# Designing a minibinder for a methyltransferase type 11 domain-containing protein

Target sequence: MQRIKDTFLDRVEETLLLKGLEVLEIGCGDGSRSVAIAGRCKHLTAVEPDERKLKQAAARQIPNATFSVGSAEKLSLSDHVFDAVIFTLSFHHIAEDKMEMAIDEAVRVAQKLGHIIFLEPTEDGTFFDAEILFDACDGDERKEKRAAYKAMMSYTKLEAVREVDDETVLKFDSTEDFIESMGPQKNQNKVQEFLEKNAFTLRAGRRITLFRTRT

Starting binder: SRRERARATAERIMDRVQDAAYSTISEEERQRKYERLMNWAVLAYERYSGSSPEEDEEYEEEARQLFQELLRAPREEKRAILERIRELIGSAA

Co-folded model of the target and the binder:
């Protein structure tokens, strides 16, 4: 499976230039996106609850990045530190009853009039169609995605600044590559026909939503 | 190769098991994710191991038991159970 160039930060910088900023990444995983974020900002702080992935992120030795263990709903970070707080494909995985708590923490650690930015998967594109049809990858996360969008849009201390749709493209070398990468759990006999119809290339819709804190 | 594909699949499944174990999600969501990952492990075993239907059933029973144990485990006990799951999933290679 091969991913086409990620345009996420280019889309963010259409509204907010990151140069000179203090940035927090929430849910950094193994730090794969952290490299690009750190390359654009003054300093990156990144948090991740999985210590194994955090060790992998720290092993990248990014000069202007600090990695620490942490969960979105309770950050061990000071008030009013960050010019921007970014959730990278992580917010919809937070339990619905803790989503407001996670935004409270993001707002608390953000500077006054700082930005809170969400990168989230949508329900659009052939990648999502494959997840539903084959019960593949993360499967049906429509409930979680909708709860996440409702939580960010209904939060009273955030002002929506910009929202843009984005997509990423995933190319598969073969039907076997899809099976190994995506783990289809149903309709496996239809996988090859689906991939052939789509030229072994699936499109995953994403949404980038930028907020400013009201305070 | 078949062995290389089995190993790559085992690594992908195991990475997602660790994500689900340490993520801030509800217990219901965690149970759903574990069920999906267990099913993927069983399908990979069936695909790569040359197993009989009886061996597949025994594998699924063992996998289900480990994932149930993981679901009930407090954070400090998860590592040991995760290593047992890694060993089980890697046996398909």
């Amino acid at each position: 499976m091969q991913r086409i160039k990620d345009t996420f930060l280019d889309r963010v910088e259409e509204t907010l230039l990151l140069k000179g900023l203090e940035v927090l990444e929430i849910g950094c995983g193994d730090g794969s996106r952290s490299v690009a974020i750190a390359g654009r900002c003054k300093h990156l702080t990144a948090v991740e609850p999985d210590e194994r992935k955090l060790k992998q992120a720290a092993a990248r030795q990014i000069p202007n990045a600090t990695f620490s263990v942490g969960s979105a709903e309770k950050l061990s970070l000071s008030d009013h530190v960050f010019d921007a707080v970014i959730f990278t494909l992580s917010f919809h995985h937070i339990a619905e009853d803790k989503m407001e708590m996670a935004i409270d923490e993001a707002v608390r650690v953000a500077q006054k009039l700082g930005h809170i930015i969400f990168l989230e998967p949508t329900e659009d594109g052939t990648f999502f169609d494959a997840e539903i049809l084959f019960d593949a990858c993360d499967g049906d996360e429509r409930k979680e995605k909708r709860a996440a969008y409702k939580a960010m849009m209904s939060y009273t201390k955030l002002e929506a600044v910009r929202e843009v749709d984005d997509e990423t493209v995933l190319k598969f070398d073969s039907t076997e590559d899809f099976i190994e990468s995506m783990g289809p759990q149903k309709n496996q006999n239809k996988v090859q026909e689906f991939l052939e119809k789509n030229a072994f290339t699936l499109r995953a819709g994403r949404r980038i939503t930028l907020f400013r804190t009201r305070t | 190769s078949r062995r290389e594909r089995a190993r790559a699949t085992a690594e992908r499944i195991m990475d997602r098991v660790q994500d689900a174990a340490y993520s801030t999600i509800s217990e219901e969501e965690r149970q759903r994710k574990y069920e999906r990952l267990m099913n993927w492990a069983v399908l990979a075993y069936e695909r790569y191991s040359g197993s009989s239907p009886e061996e597949d059933e025994e594998y699924e029973e063992e996998a289900r038991q480990l994932f149930q144990e993981l679901l009930r485990a407090p954070r400090e006990e998860k590592r040991a159970i995760l290593e047992r799951i890694r060993e089980l999933i890697g046996s398909a290679a």

All structures and binding changes here are computer predictions, not lab measurements.

## Trial 1: R5->D + D19->E + Y48->M + R75->E

The binder's R5 forms salt bridges with target E176 and E180, and D19 with target K53. Y48 and R75 hydrogen-bond to the target's E180 and P49 backbone, respectively. Bottom line on these replacements: much poorer predicted binding.

No reliable binding pose emerges. Added negative charge may repel this acidic surface, but no replacement can be singled out.

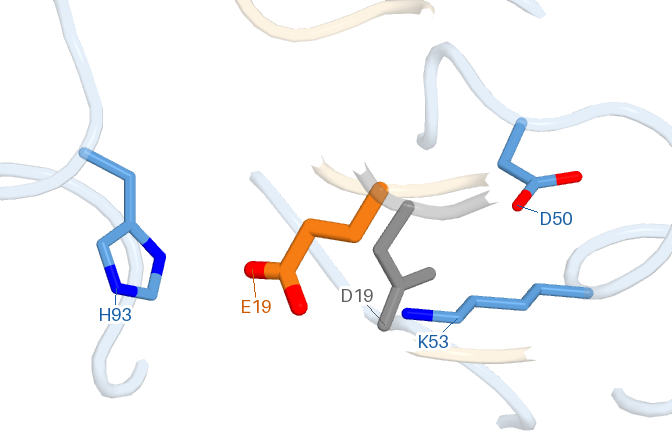
Binder D19->E (old side chain gray, new orange) beside target D50, K53 and H93 (blue). Throughout, dashed lines are the polar contacts of just the one model drawn; the discussion ignores those that don't recur across predictions.

## Trial 2: E29->H

In the binder's second helix, E29 rests against the similarly negative target E144. Taken alone, E29->H is predicted to bind much more tightly than the starting design, and becomes the running best.

H29 still touches E144 and hydrogen-bonds to target E141, probably trading repulsion for attraction.

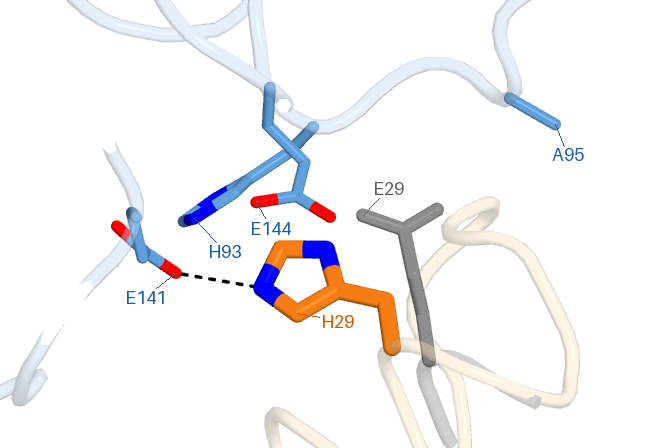
Binder E29->H with target H93, E141 and E144.

## Trial 3: H29->M

Methionine replaces the histidine bonded to target E141. Against the running best, this variant loses heavily on predicted affinity.

M29 lies against target H93, E141 and E144 without that hydrogen bond. Being uncharged is apparently not enough here.

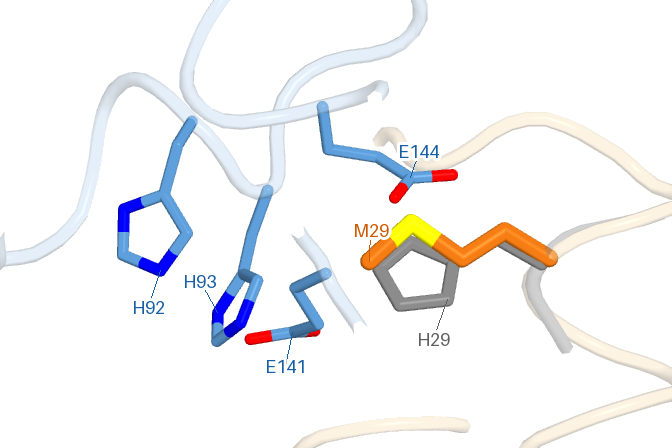
Binder H29->M with target H93, E141 and E144.

## Trial 4: R5->M + R16->H + L43->F + R47->E

Binder R5, L43 and R47 touch target E180, Q185 and I179, respectively, while R16 pairs with target D138. Bottom line on this set: far weaker modelled binding.

The binder finds no convincing placement, perhaps because it gives up three arginines facing an acidic surface.

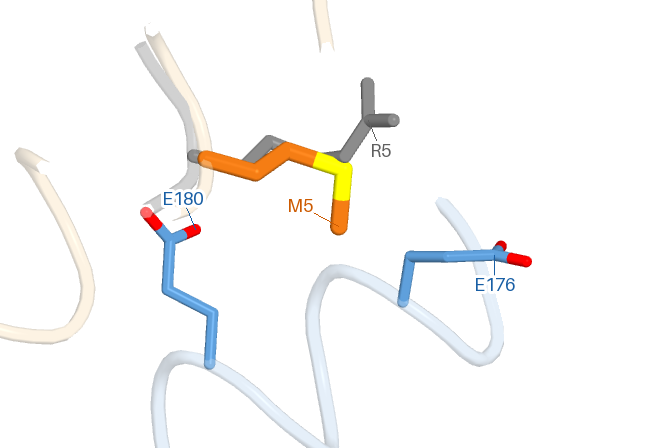
Binder R5->M with target E176 and E180.

## Trial 5: R47->F

R47, in the binder's second helix, leans on target I179. On its own, R47->F is expected to bind less tightly than the running best.

F47 makes no lasting target contact. A rigid ring may lack arginine's flexible reach.

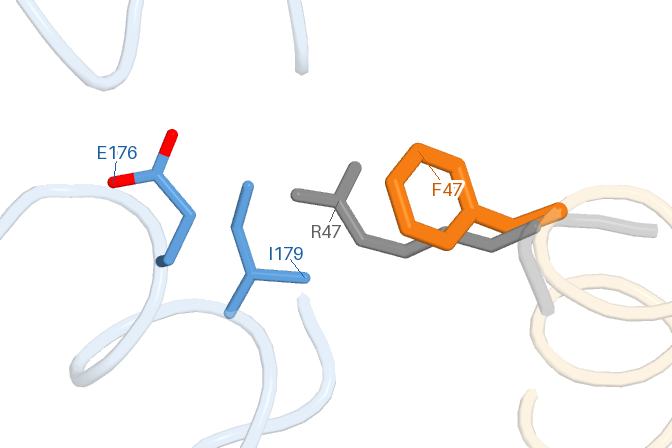
Binder R47->F with target E176 and I179.

## Trial 6: R5->K

In the binder's first helix, R5 rests on target E180. Against the running best, R5->K roughly ties on computed affinity and is not kept.

K5 retains that contact and forms a salt bridge with target E176, suggesting either positive side chain serves.

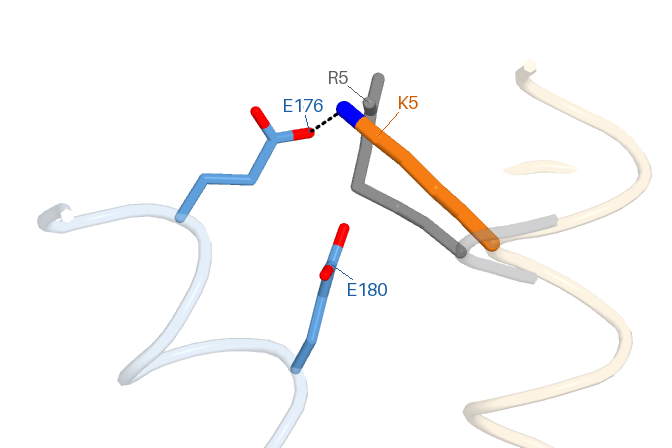
Binder R5->K with target E176 and E180.

## Trial 7: R12->M

Further along that helix, R12 lies against target E180 and S181. Bottom line on R12->M: poorer predicted binding.

M12 only grazes them. Methionine is long but lacks the charge that probably draws arginine toward E180.

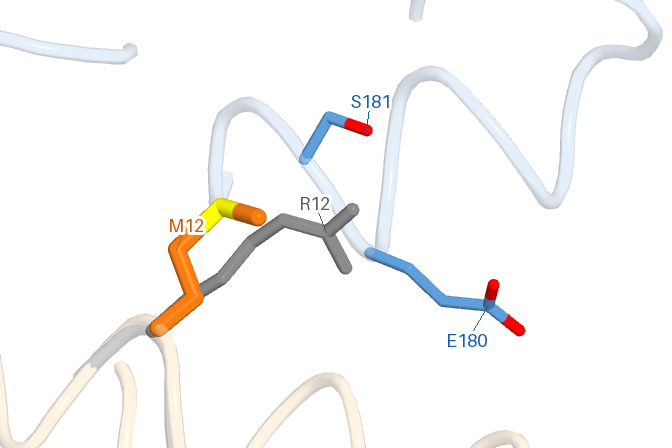
Binder R12->M with target E180 and S181.

## Trial 8: R36->N

R36 reaches from the binder's second helix into a target loop, pairing with D135, bonding to the C137 backbone and touching D138 and G139. Taken alone, R36->N is predicted to bind far less tightly than the running best.

N36 hydrogen-bonds to target Q185 but loses the loop, probably because it is too short.

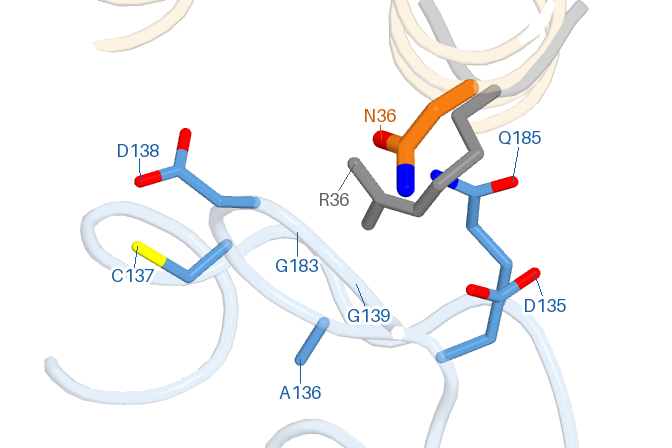
Binder R36->N with target D135 through G139 and Q185.

## Trial 9: E4->N + A8->G + D15->T + K33->F

Binder E4 and A8 have no stable target partners. D15 forms a salt bridge with target R52, and K33 with target D138 and E141. Against the running best, the combination loses by a wide margin on modelled affinity.

Those bridges vanish, leaving T15 brushing target K53 and F33 against D138. Lost charge pairing is a plausible cause, though glycine could also loosen the helix.

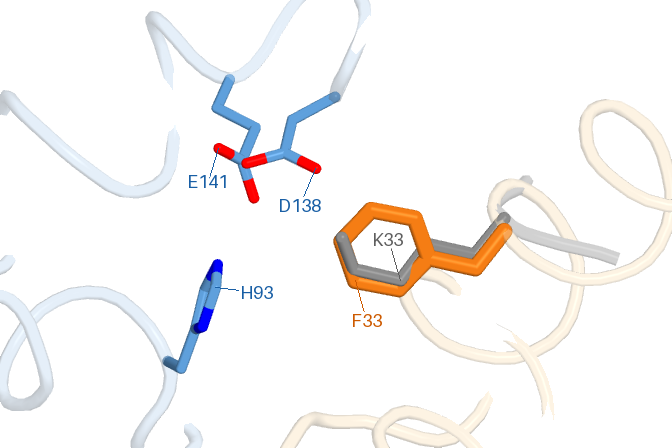
Binder K33->F with target H93, D138 and E141.

## Trial 10: Q18->V

Q18, in the binder's first helix, sits against target R52. Bottom line on Q18->V: weaker computed binding.

V18 scarcely reaches R52. A short, nonpolar side chain seems a poor partner for this charged neighbor.

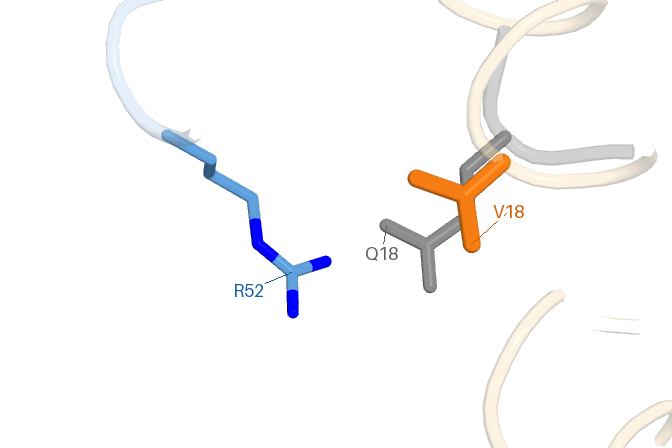
Binder Q18->V with target R52.

## Trial 11: R5->I + R12->K + T24->A + R36->Y

Binder R5 and R12 touch target E180, T24 bonds to the target backbone at H93 and A95, and R36 holds the target's D135 loop. Taken together, these replacements are expected to bind far less tightly than the running best.

No dependable pose emerges. Losing R36 is a suspect, given trial 8, but the effects cannot be separated.

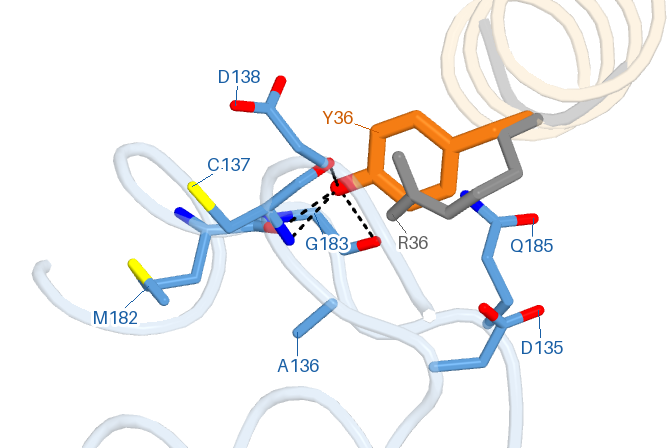
Binder R36->Y with target D135, C137, D138 and Q185.

## Trial 12: T24->S

T24, in the loop between the binder's first two helices, touches target P49 besides making those backbone bonds. Against the running best, T24->S wins on predicted affinity and is carried forward.

S24 keeps the bond to target A95 and exchanges the P49 and H93 contacts for a hydrogen bond to target E73. Dropping the methyl group may free the hydroxyl to reorient.

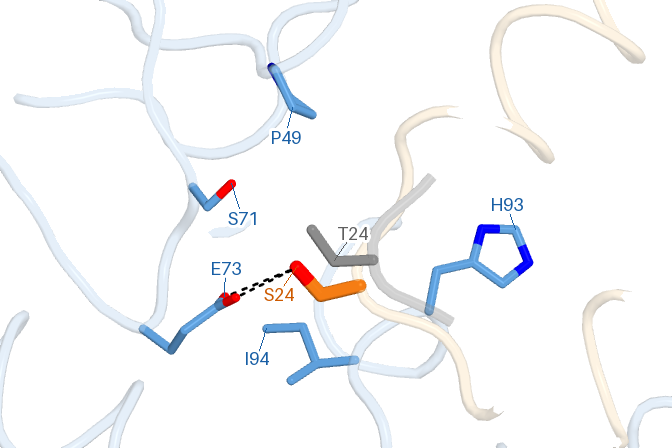
Binder T24->S with target P49, E73 and H93.

## Trial 13: R12->A + E28->T + K33->Q + R47->Q

Binder R12 and R47 touch target S181 and I179, respectively, E28 lies near target E144, and K33 pairs with target E141. Bottom line on this group: much poorer modelled binding.

Q33 bonds to the target's D138 backbone instead, while the other new residues make little or no contact. Lost positive charges probably outweigh any relief from removing E28.

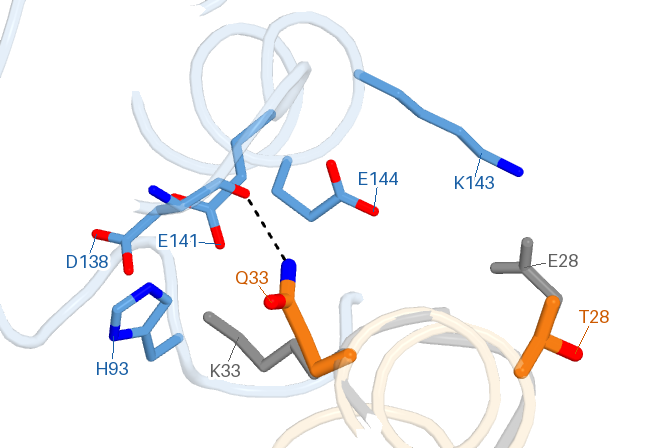
Binder K33->Q and E28->T with target D138, E141, K143 and E144.

## Trial 14: R36->K

Binder R36 now hydrogen-bonds to the target backbone at D135 and C137. Taken alone, R36->K is predicted to bind about as tightly as the running best, which stays unchanged.

K36 preserves those bonds, suggesting that lysine supplies the reach and charge asparagine lacked.

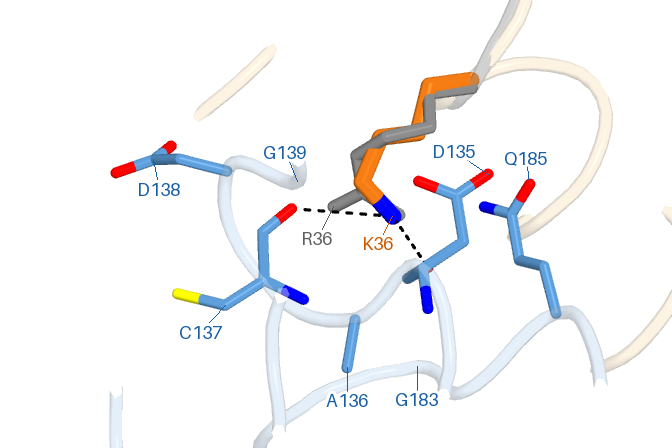
Binder R36->K with target D135 through G139.

## Trial 15: I25->M + R32->Y + R36->K + E58->A

Binder I25 contacts target H93, R32 pairs with target E144, R36 holds the target's D135 loop, and E58 has no regular target partner. Against the running best, this variant wins on computed affinity, and all four replacements are kept.

M25 and K36 largely preserve the old contacts, and A58 stays off the interface. Y32 gains hydrogen bonds to the target's D135 and D140 backbone. A fuller grip on that loop may explain the gain, although no trial isolates Y32.

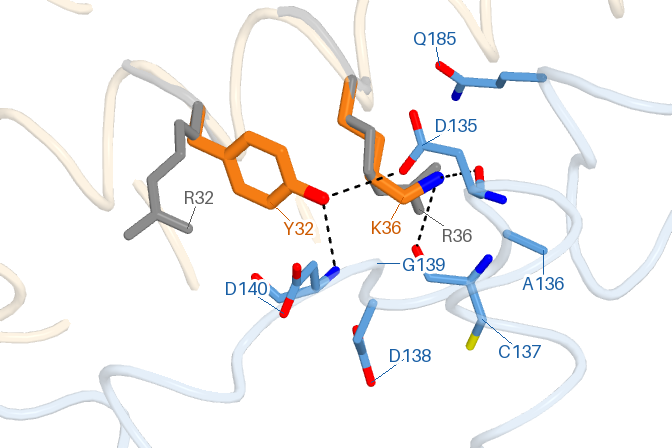
Binder R36->K and R32->Y with target D135 through D140.

## Trial 16: D15->Y

Binder D15 now meets target K53 through a salt bridge and a backbone hydrogen bond. Bottom line on D15->Y: predicted binding is essentially unaffected, and D15 stays.

Y15 loses the bridge but rests against K53 and bonds to the target's D30 backbone, apparently an even trade.

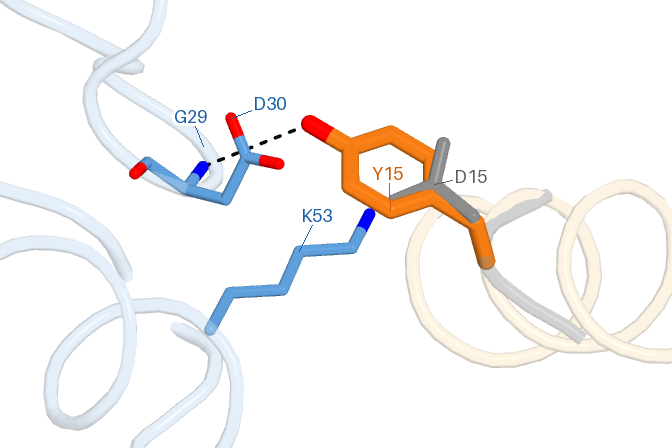
Binder D15->Y with target G29, D30 and K53.

## Trial 17: R5->Y + D19->T + K36->Y + R86->Y

Binder R5 pairs with target E180, D19 bonds to target H93, K36 holds the target's D135 loop, and R86 touches target R52. As a whole, this variant is expected to bind far less tightly than the running best.

The binder adopts a different pose, with Y5 on target V161 and R162, and Y36 at target E123, D124 and R207. T19 and Y86 make no lasting contact. Losing positive anchors may have undone the original fit.

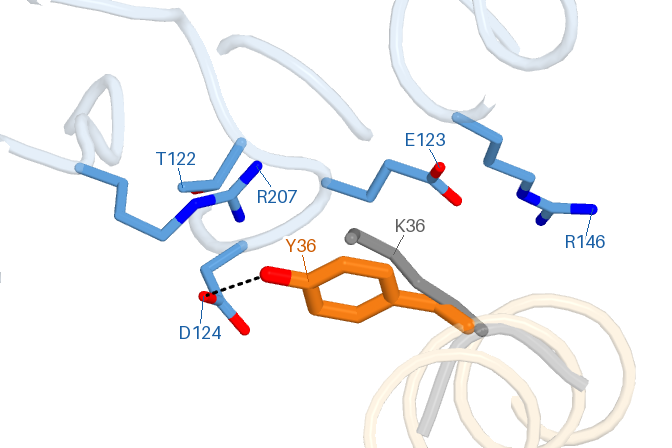
Binder K36->Y, with the old binder laid onto the new pose, beside target E123, D124 and R207.

## The final design

The overall best comes from trial 15 and carries T24->S + I25->M + E29->H + R32->Y + R36->K + E58->A. It is predicted to bind far better than the start, with a confidently modelled interface.

Final binder: SRRERARATAERIMDRVQDAAYSSMSEEHRQYKYEKLMNWAVLAYERYSGSSPEEDEAYEEEARQLFQELLRAPREEKRAILERIRELIGSAA

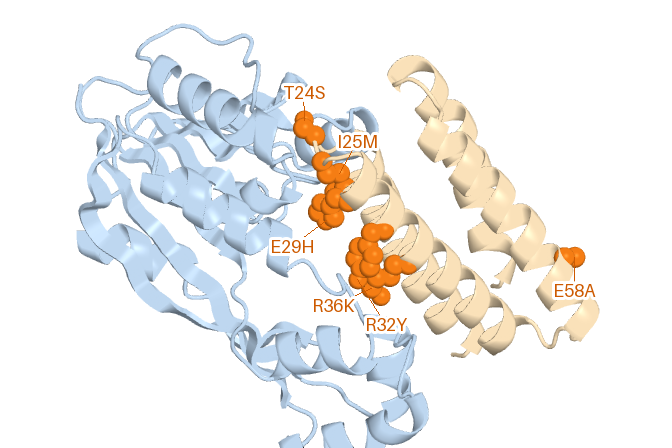
The final complex, with the target pale blue, the binder pale orange and side chains that differ from the start as orange spheres.

## What this target wants

The predictions favor hydrogen-bond donors and positive charges facing the target's acidic stretch from D135 to E144. On the binder, that means histidine at 29, the largest single gain, and arginine or lysine at 36. Y32 and K33 also engage this stretch, though they were only changed in combinations.

Near target E176 to S181, the predictions favor long, positive binder side chains: arginine or lysine at 5, and arginine at 12 and 47. Elsewhere on the binder they prefer serine to threonine at 24 and glutamine to valine at 18, while 15 accepts aspartate or tyrosine.

They disfavor glutamate or methionine at 29, a short side chain like asparagine at 36, and nonpolar replacements at 12 or 47. Every variant that removed several positive charges from the interface at once is predicted to bind much more weakly.